The target was the zinc-dependent sulfurtransferase SufU from Alphaproteobacteria, or possibly one domain of it: MDAAALYQKQILALAREARASKRLDEPMHTASARNPTCGDRVTVDLNTDDDGRISAMGAKVEGCALCEAATGLMLTTMAGQRLSDTARFQDEITDWLEGKSDDTAIDGQDSFIPVKSFSARHGCVTLPFRALGKAAPKE

The starting binder was a nanobody: QVQLVESGGGLVQPGRSLRLSCAASGYSNSFLSLAWYRQAPGKQRELVASIFWDGGTNYADSVKGRFTISRDNGKNTVYLQMNSLKPEDTAVYYCNVDDGEYWGQGTQVTVSS

Predicted structure:
């Protein structure tokens, strides 16, 4: 299997995670973000435990399959992390996509290497993390 | 709730051409992968060609150089241009999205003199 085929298989697996996800009933936190260029929207629901760690997540994606795959990355990697620690991912992934940093912030982020050269698609990848950042409580 | 509608099949003589099309719709405005499969009587369904969101393509060895997959930008429509058709290409042709479990009715291609 060549490298291009491997990335496509990885992106499809992540999209399936998002498609299988359901919204949470009465979530402790919820927020949405919209991509102003294309109108895609991600809604994120989450619960936190007493230490402020993410104990459950759900999502709804109204958008392209790359946005679904990025939501799948979020859904499979954020459990157990402190919600307050997740706000940085939006900017770190953006910098990585734009080539301003070579450092990945999230296990599995390398699945999106092929997207780096498609700048119009960068917003698809960052959108779920923008929604996650909005869901974090202030102060 | 993916819907897949194949068309363009028919009866043709060996050496002739056909163009298949498939309209895909469902939970996404843009699928990552669009593909054509075929199934001959008594055989398992096999991959014929696939096209990815970045334009990358893959072909079965038996059709390389004769078949071309393409997609309509901005829509989830996939095409299969089939040139130099052989009796061995006779099958029901199905489209598929994202290597998924949804299948349409397919379109019959029959290559016979």
């Amino acid at each position: 299997m060549d490298a291009a085929a491997l990335y496509q298989k990885q992106i499809l697996a992540l999209a399936r995670e998002a498609r299988a996800s359901k919204r949470l009933d009465e979530p402790m936190h919820t927020a949405s973000a919209r991509n102003p260029t294309c109108g895609d929207r991600v809604t994120v629901d989450l619960n936190t435990d007493d230490d402020g760690r993410i104990s459950a997540m759900g999502a709804k994606v109204e958008g392209c399959a790359l946005c679904e795959a990025a939501t799948g990355l979020m859904l499979t990697t954020m459990a157990g992390q402190r919600l307050s620690d997740t706000a940085r991912f939006q900017d770190e992934i953006t910098d990585w996509l734009e080539g301003k940093s070579d450092d990945t912030a999230i296990d599995g982020q390398d699945s999106f290497i092929p997207v780096k050269s498609f700048s119009a698609r960068h917003g698809c990848v960052t959108l779920p993390f923008r929604a996650l950042g909005k869901a974090a409580p202030k102060e | 709730q993916v819907q897949l509608v194949e068309s363009g099949g028919g009866l043709v003589q060996p050496g002739r051409s056909l163009r298949l099309s498939c309209a895909a719709s469902g939970y996404s405005n843009s699928f990552l992968s669009l593909a054509w499969y075929r199934q001959a009587p008594g055989k398992q369904r096999e991959l014929v060609a696939s096209i990815f969101w970045d334009g990358g393509t893959n072909y079965a060895d038996s059709v390389k150089g004769r078949f071309t997959i393409s997609r309509d930008n901005g829509k989830n429509t996939v095409y299969l241009q089939m040139n130099s058709l052989k009796p061995e290409d006779t099958a029901v042709y199905y489209c598929n999205v994202d290597d998924g479990e949804y299948w349409g009715q397919g379109t019959q291609v029959t290559v016979s003199s």

The site combined a helical stretch of the target, from Tyr7 to Arg19, with the segment from Val61 to Glu68 and a patch around Phe118. Numbering is sequential along each chain and follows no antibody scheme. The binder's Leu32, Phe52 and Trp53 met a largely nonpolar surface, while its Tyr27, Asp98 and Asp99 made polar contacts with the target's arginines. All structures and binding outcomes here were predicted, not measured.

Round 1 paired L32R in CDR1 with F52M in CDR2. Leu32 had nestled among the target's Ile11, Leu12, Ala65 and Leu66, and Phe52 had rested on its Gln8. Computed binding went down relative to the starting design, which remained the incumbent. No reliable pose emerged. A charge in that hydrophobic patch was a plausible cause, though the mutations were not separated.

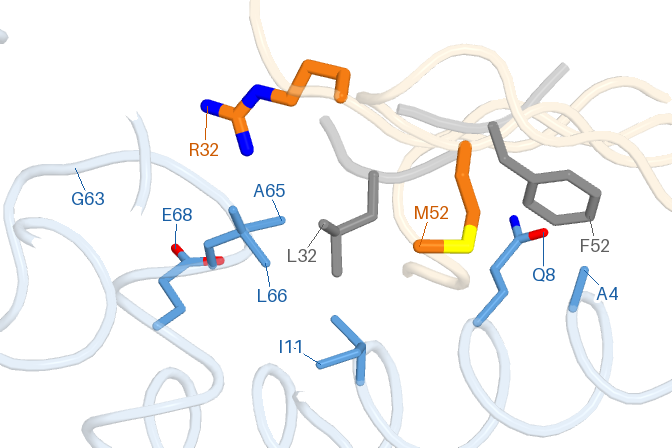
L32R and F52M near target Gln8, Ile11, Ala65 and Leu66, with old side chains gray, new ones orange and target residues blue. In every panel, a dashed line is a polar contact in that particular model; only those that persist from model to model count as bonds in the text.

Round 2 tried S30W in CDR1 and D98W in CDR3. Ser30 had grazed target Cys64 and Ala65, while Asp98 had touched target Leu12, made a backbone hydrogen bond to Arg16 and formed a salt bridge with Arg19. The pair lowered computed binding and left the pose uncertain. Either the added bulk or the missing charge could have been responsible.

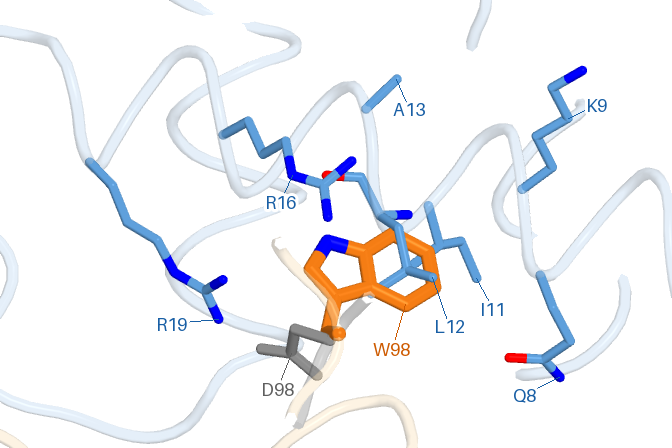
D98W laid onto the earlier pose, near target Leu12, Arg16 and Arg19.

Round 3 made Y27F and S28T in CDR1. Tyr27 had leaned on and hydrogen-bonded to target Arg19, and Ser28 had skimmed the target around Gly63. Computed binding held about level, and the incumbent stayed. Phe27 made no lasting contact, Thr28 brushed Gly63, and the binder's Asp98 lost its bond to target Arg16, suggesting that the lost hydrogen bonds had contributed little.

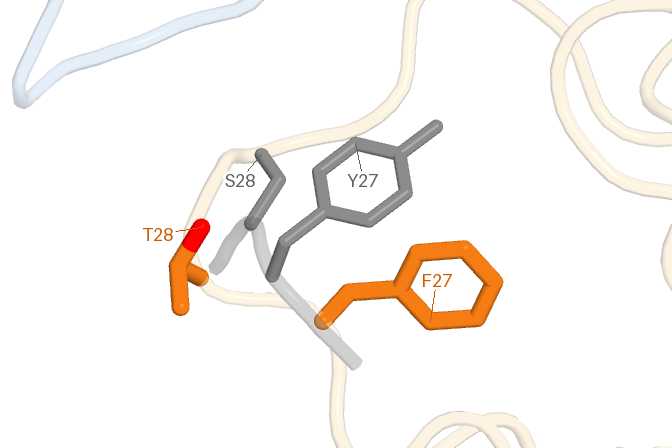
Y27F and S28T, with the old binder laid onto the new pose.

Round 4 introduced G56I in CDR2, where glycine had made no consistent target contact. Computed binding rose sharply, and this design became the incumbent. Ile56 only brushed target Ala4 and Gln8, while the binder's Trp53 gained packing against target Arg121. Such modest contacts hardly explained the gain; replacing a flexible glycine may have steadied the loop.

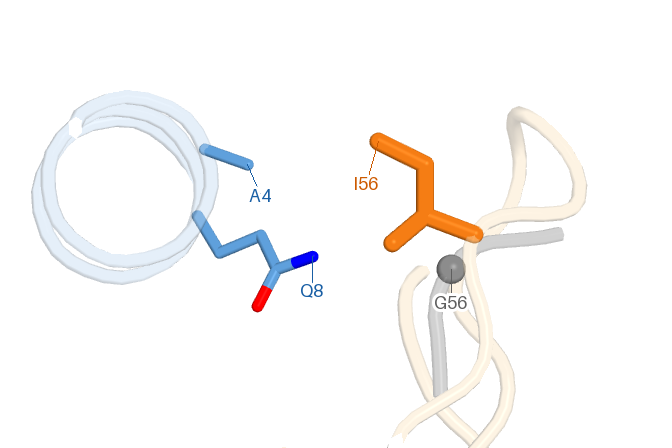
G56I beside target Ala4 and Gln8.

Round 5 tested S33I at a CDR1 serine that had lightly touched target Leu12. A steep fall in computed binding followed, with no dependable pose. Isoleucine branches close to the backbone and may have fitted poorly there.

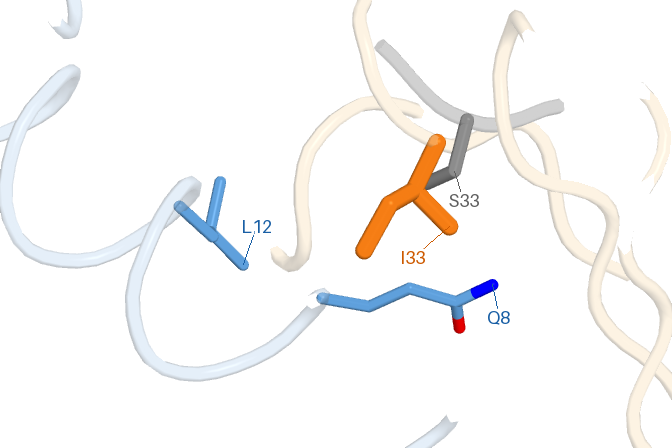
S33I beside target Gln8 and Leu12.

Round 6 combined S33F with D98W, replacing the serine near target Leu12 and the aspartate paired with target Arg19. Computed binding went far down, and the binder could not be placed with confidence. Both designs carrying Trp98 had now lost ground, although Phe33 could have shared the blame.

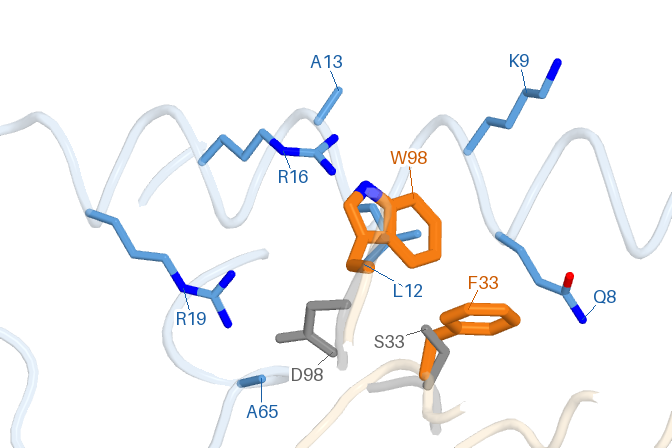
S33F and D98W laid onto the earlier pose, near target Gln8, Leu12 and Arg19.

Round 7 brought S33L and F52K. Ser33 had grazed target Leu12, and Phe52 had packed against both that leucine and target Gln8. Computed binding declined. Leu33 and Lys52 touched only Gln8, and new CDR1 hydrogen bonds to target Gly63 and Glu68 did not compensate. Lysine was probably a poor substitute for an aromatic ring against Leu12.

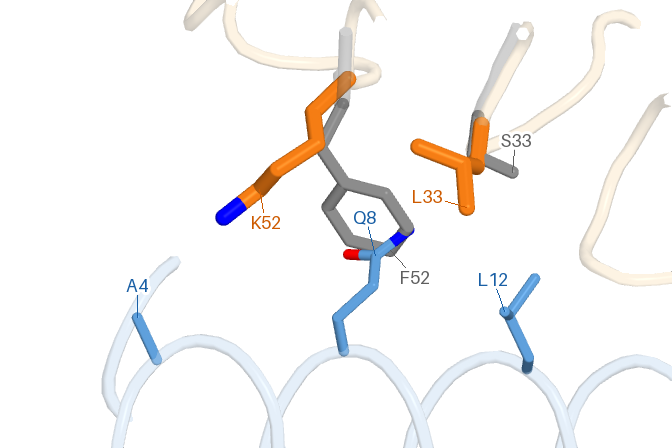
S33L and F52K near target Ala4, Gln8 and Leu12.

Round 8 made Y27R and S30L. In the incumbent, Tyr27 had only skimmed target Glu68, and Ser30 target Cys64 and Ala65. Computed binding went up, and both mutations were carried forward. Arg27 formed a salt bridge with Glu68 and lay against target Arg19. Leu30 packed against target Leu66 and shared a backbone hydrogen bond with Ala65, though the binder's Trp53 lost its contact with target Arg121. Charge pairing, nonpolar packing or both may have helped.

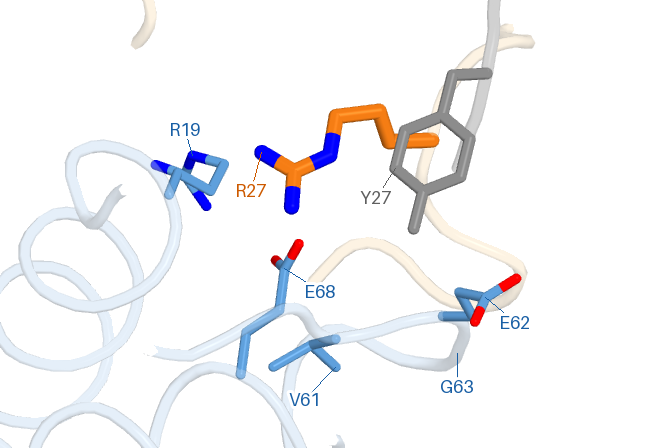
Y27R near target Arg19, Val61 and Glu68.

Round 9 tried L30G with S33L, replacing the leucine on target Ala65 and Leu66 and the serine beside target Leu12. Computed binding climbed, giving a new incumbent. Gly30 made only glancing contacts, while Leu33 packed against Leu12 and the binder's Asn29 gained hydrogen bonds to the backbone of target Val61 and Gly63. Binder Ser28 and Trp53 lost contacts with target Ala65 and Pro114, respectively. Glycine may have let CDR1 settle differently, but neither mutation could be credited alone.

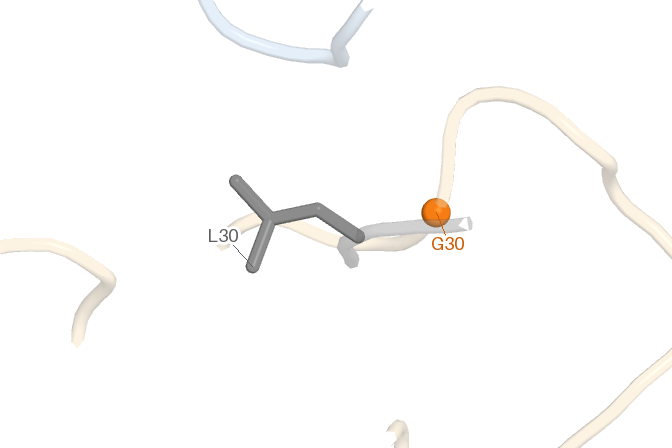
L30G, with the old binder laid onto the new pose.

Round 10 paired N29S with D98E. Asn29 had hydrogen-bonded to target Val61, Gly63, Ala65 and Glu68, and Asp98 had engaged target Leu12 and Arg19. The result was lower computed binding. Glu98 kept those contacts, but Ser29 lacked the bonds to Val61 and Gly63, and the binder's Leu32 came off target Leu66. Serine was perhaps too short to sustain the network.

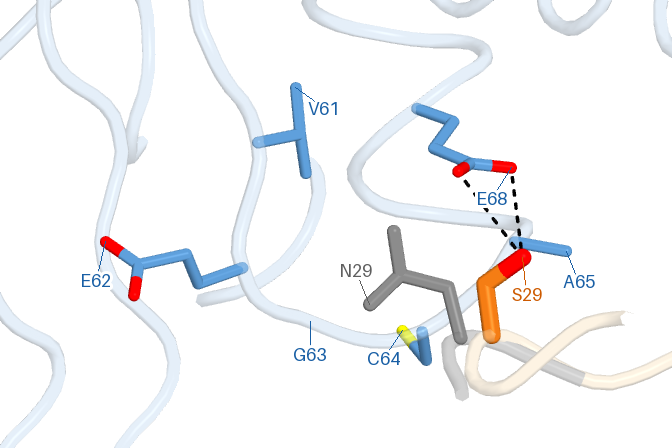
N29S near target Val61, Gly63, Ala65 and Glu68.

Round 11 introduced G30Y and D98Y. Gly30 had brushed target Arg19 and Ala65, and Asp98 had held the salt bridge to that arginine. Computed binding dropped heavily, without a trustworthy pose. As in round 2, large aromatics at both positions may have crowded the interface while removing a useful charge.

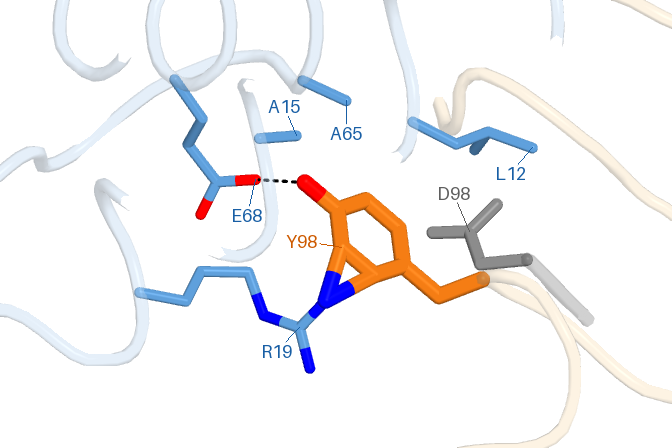
D98Y near target Leu12, Ala15 and Arg19.

Round 12 isolated D98E, lengthening the acid that had met target Leu12 and Arg19. Computed binding fell, even though Glu98 retained both contacts and added a backbone hydrogen bond to target Arg16. The contacts did not explain this, but it meant that Ser29 could not be assigned the whole loss in round 10.

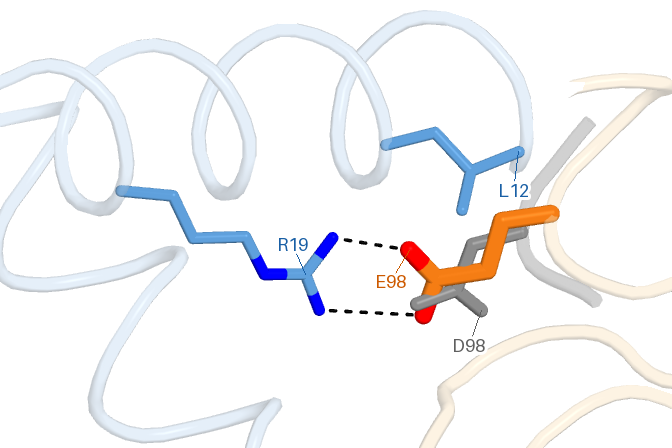
D98E beside target Leu12 and Arg19.

Round 13 combined N29V and I56H. Asn29 had bonded along the target from Val61 to Glu68, while Ile56 had just reached target Gln8. Computed binding plunged, and no convincing pose was found. Valine cannot make side-chain hydrogen bonds, a likely cost, although histidine may also have hurt.

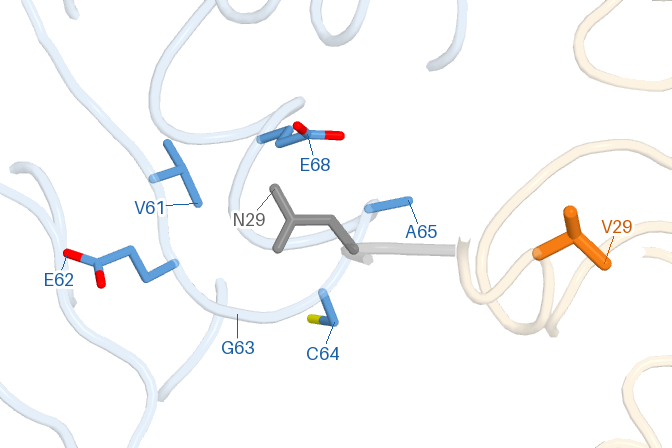
N29V laid onto the earlier pose, near target Val61, Gly63 and Glu68.

Round 14 made I56Y and G100Y. Ile56 had grazed target Gln8, and Gly100 in CDR3 had lacked any stable contact. Computed binding was essentially unchanged, so the incumbent stood. Tyr56 rested on target Ala4, and Tyr100 lay against target Arg16 and Arg19, hydrogen-bonding to the latter. The binder's Phe52 lost packing against target Tyr7 and Leu12, possibly cancelling those gains.

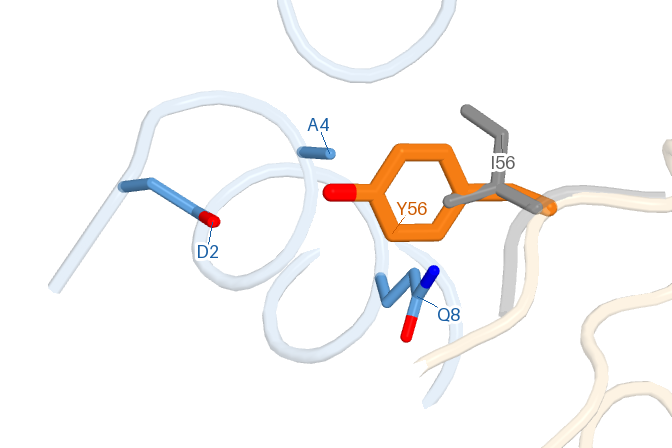
I56Y near target Asp2, Ala4 and Gln8.

Round 15 tested L32M at the leucine seated among target Ile11, Leu12, Ala65 and Leu66. This mutation sent computed binding far down and left no reliable pose. Since methionine is also nonpolar, the patch seemed to favor leucine's particular branched shape.

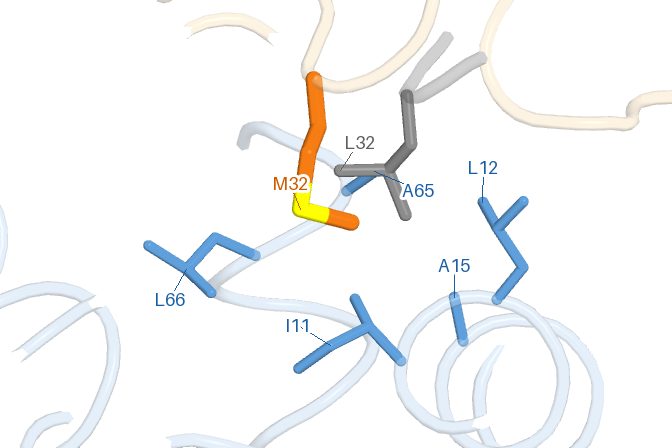
L32M among target Ile11, Leu12, Ala65 and Leu66.

The best design came from round 9 and differed from the start by Y27R, S30G, S33L and G56I: QVQLVESGGGLVQPGRSLRLSCAASGRSNGFLLLAWYRQAPGKQRELVASIFWDGITNYADSVKGRFTISRDNGKNTVYLQMNSLKPEDTAVYYCNVDDGEYWGQGTQVTVSS

Its computed binding was far above that of the starting nanobody, and its interface was predicted with moderate confidence.

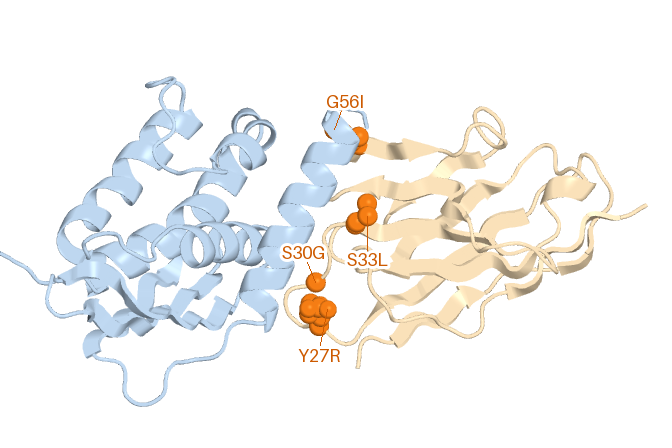
The final complex, with the target pale blue, the binder pale orange and side chains that differ from the start as orange spheres.

Overall, the predictions favored a binder with a nonpolar core: Leu32 in the target's hydrophobic patch, Phe52 against its helix from Tyr7 to Leu12, and Trp53, never varied, beside its Phe118. Around that core they favored the amide of Asn29 for bonding to the target's backbone and the short acid Asp98 opposite target Arg19. Isoleucine in place of binder Gly56 gave the only gain traceable to a single mutation. Arg27, Gly30 and Leu33 helped only as members of pairs, and in the final model Arg27 sat near the like charge of target Arg19 without its earlier salt bridge. The predictions disfavored isoleucine at binder position 33 and every design that replaced Asn29, Leu32, Phe52 or Asp98, including swaps as mild as L32M and D98E.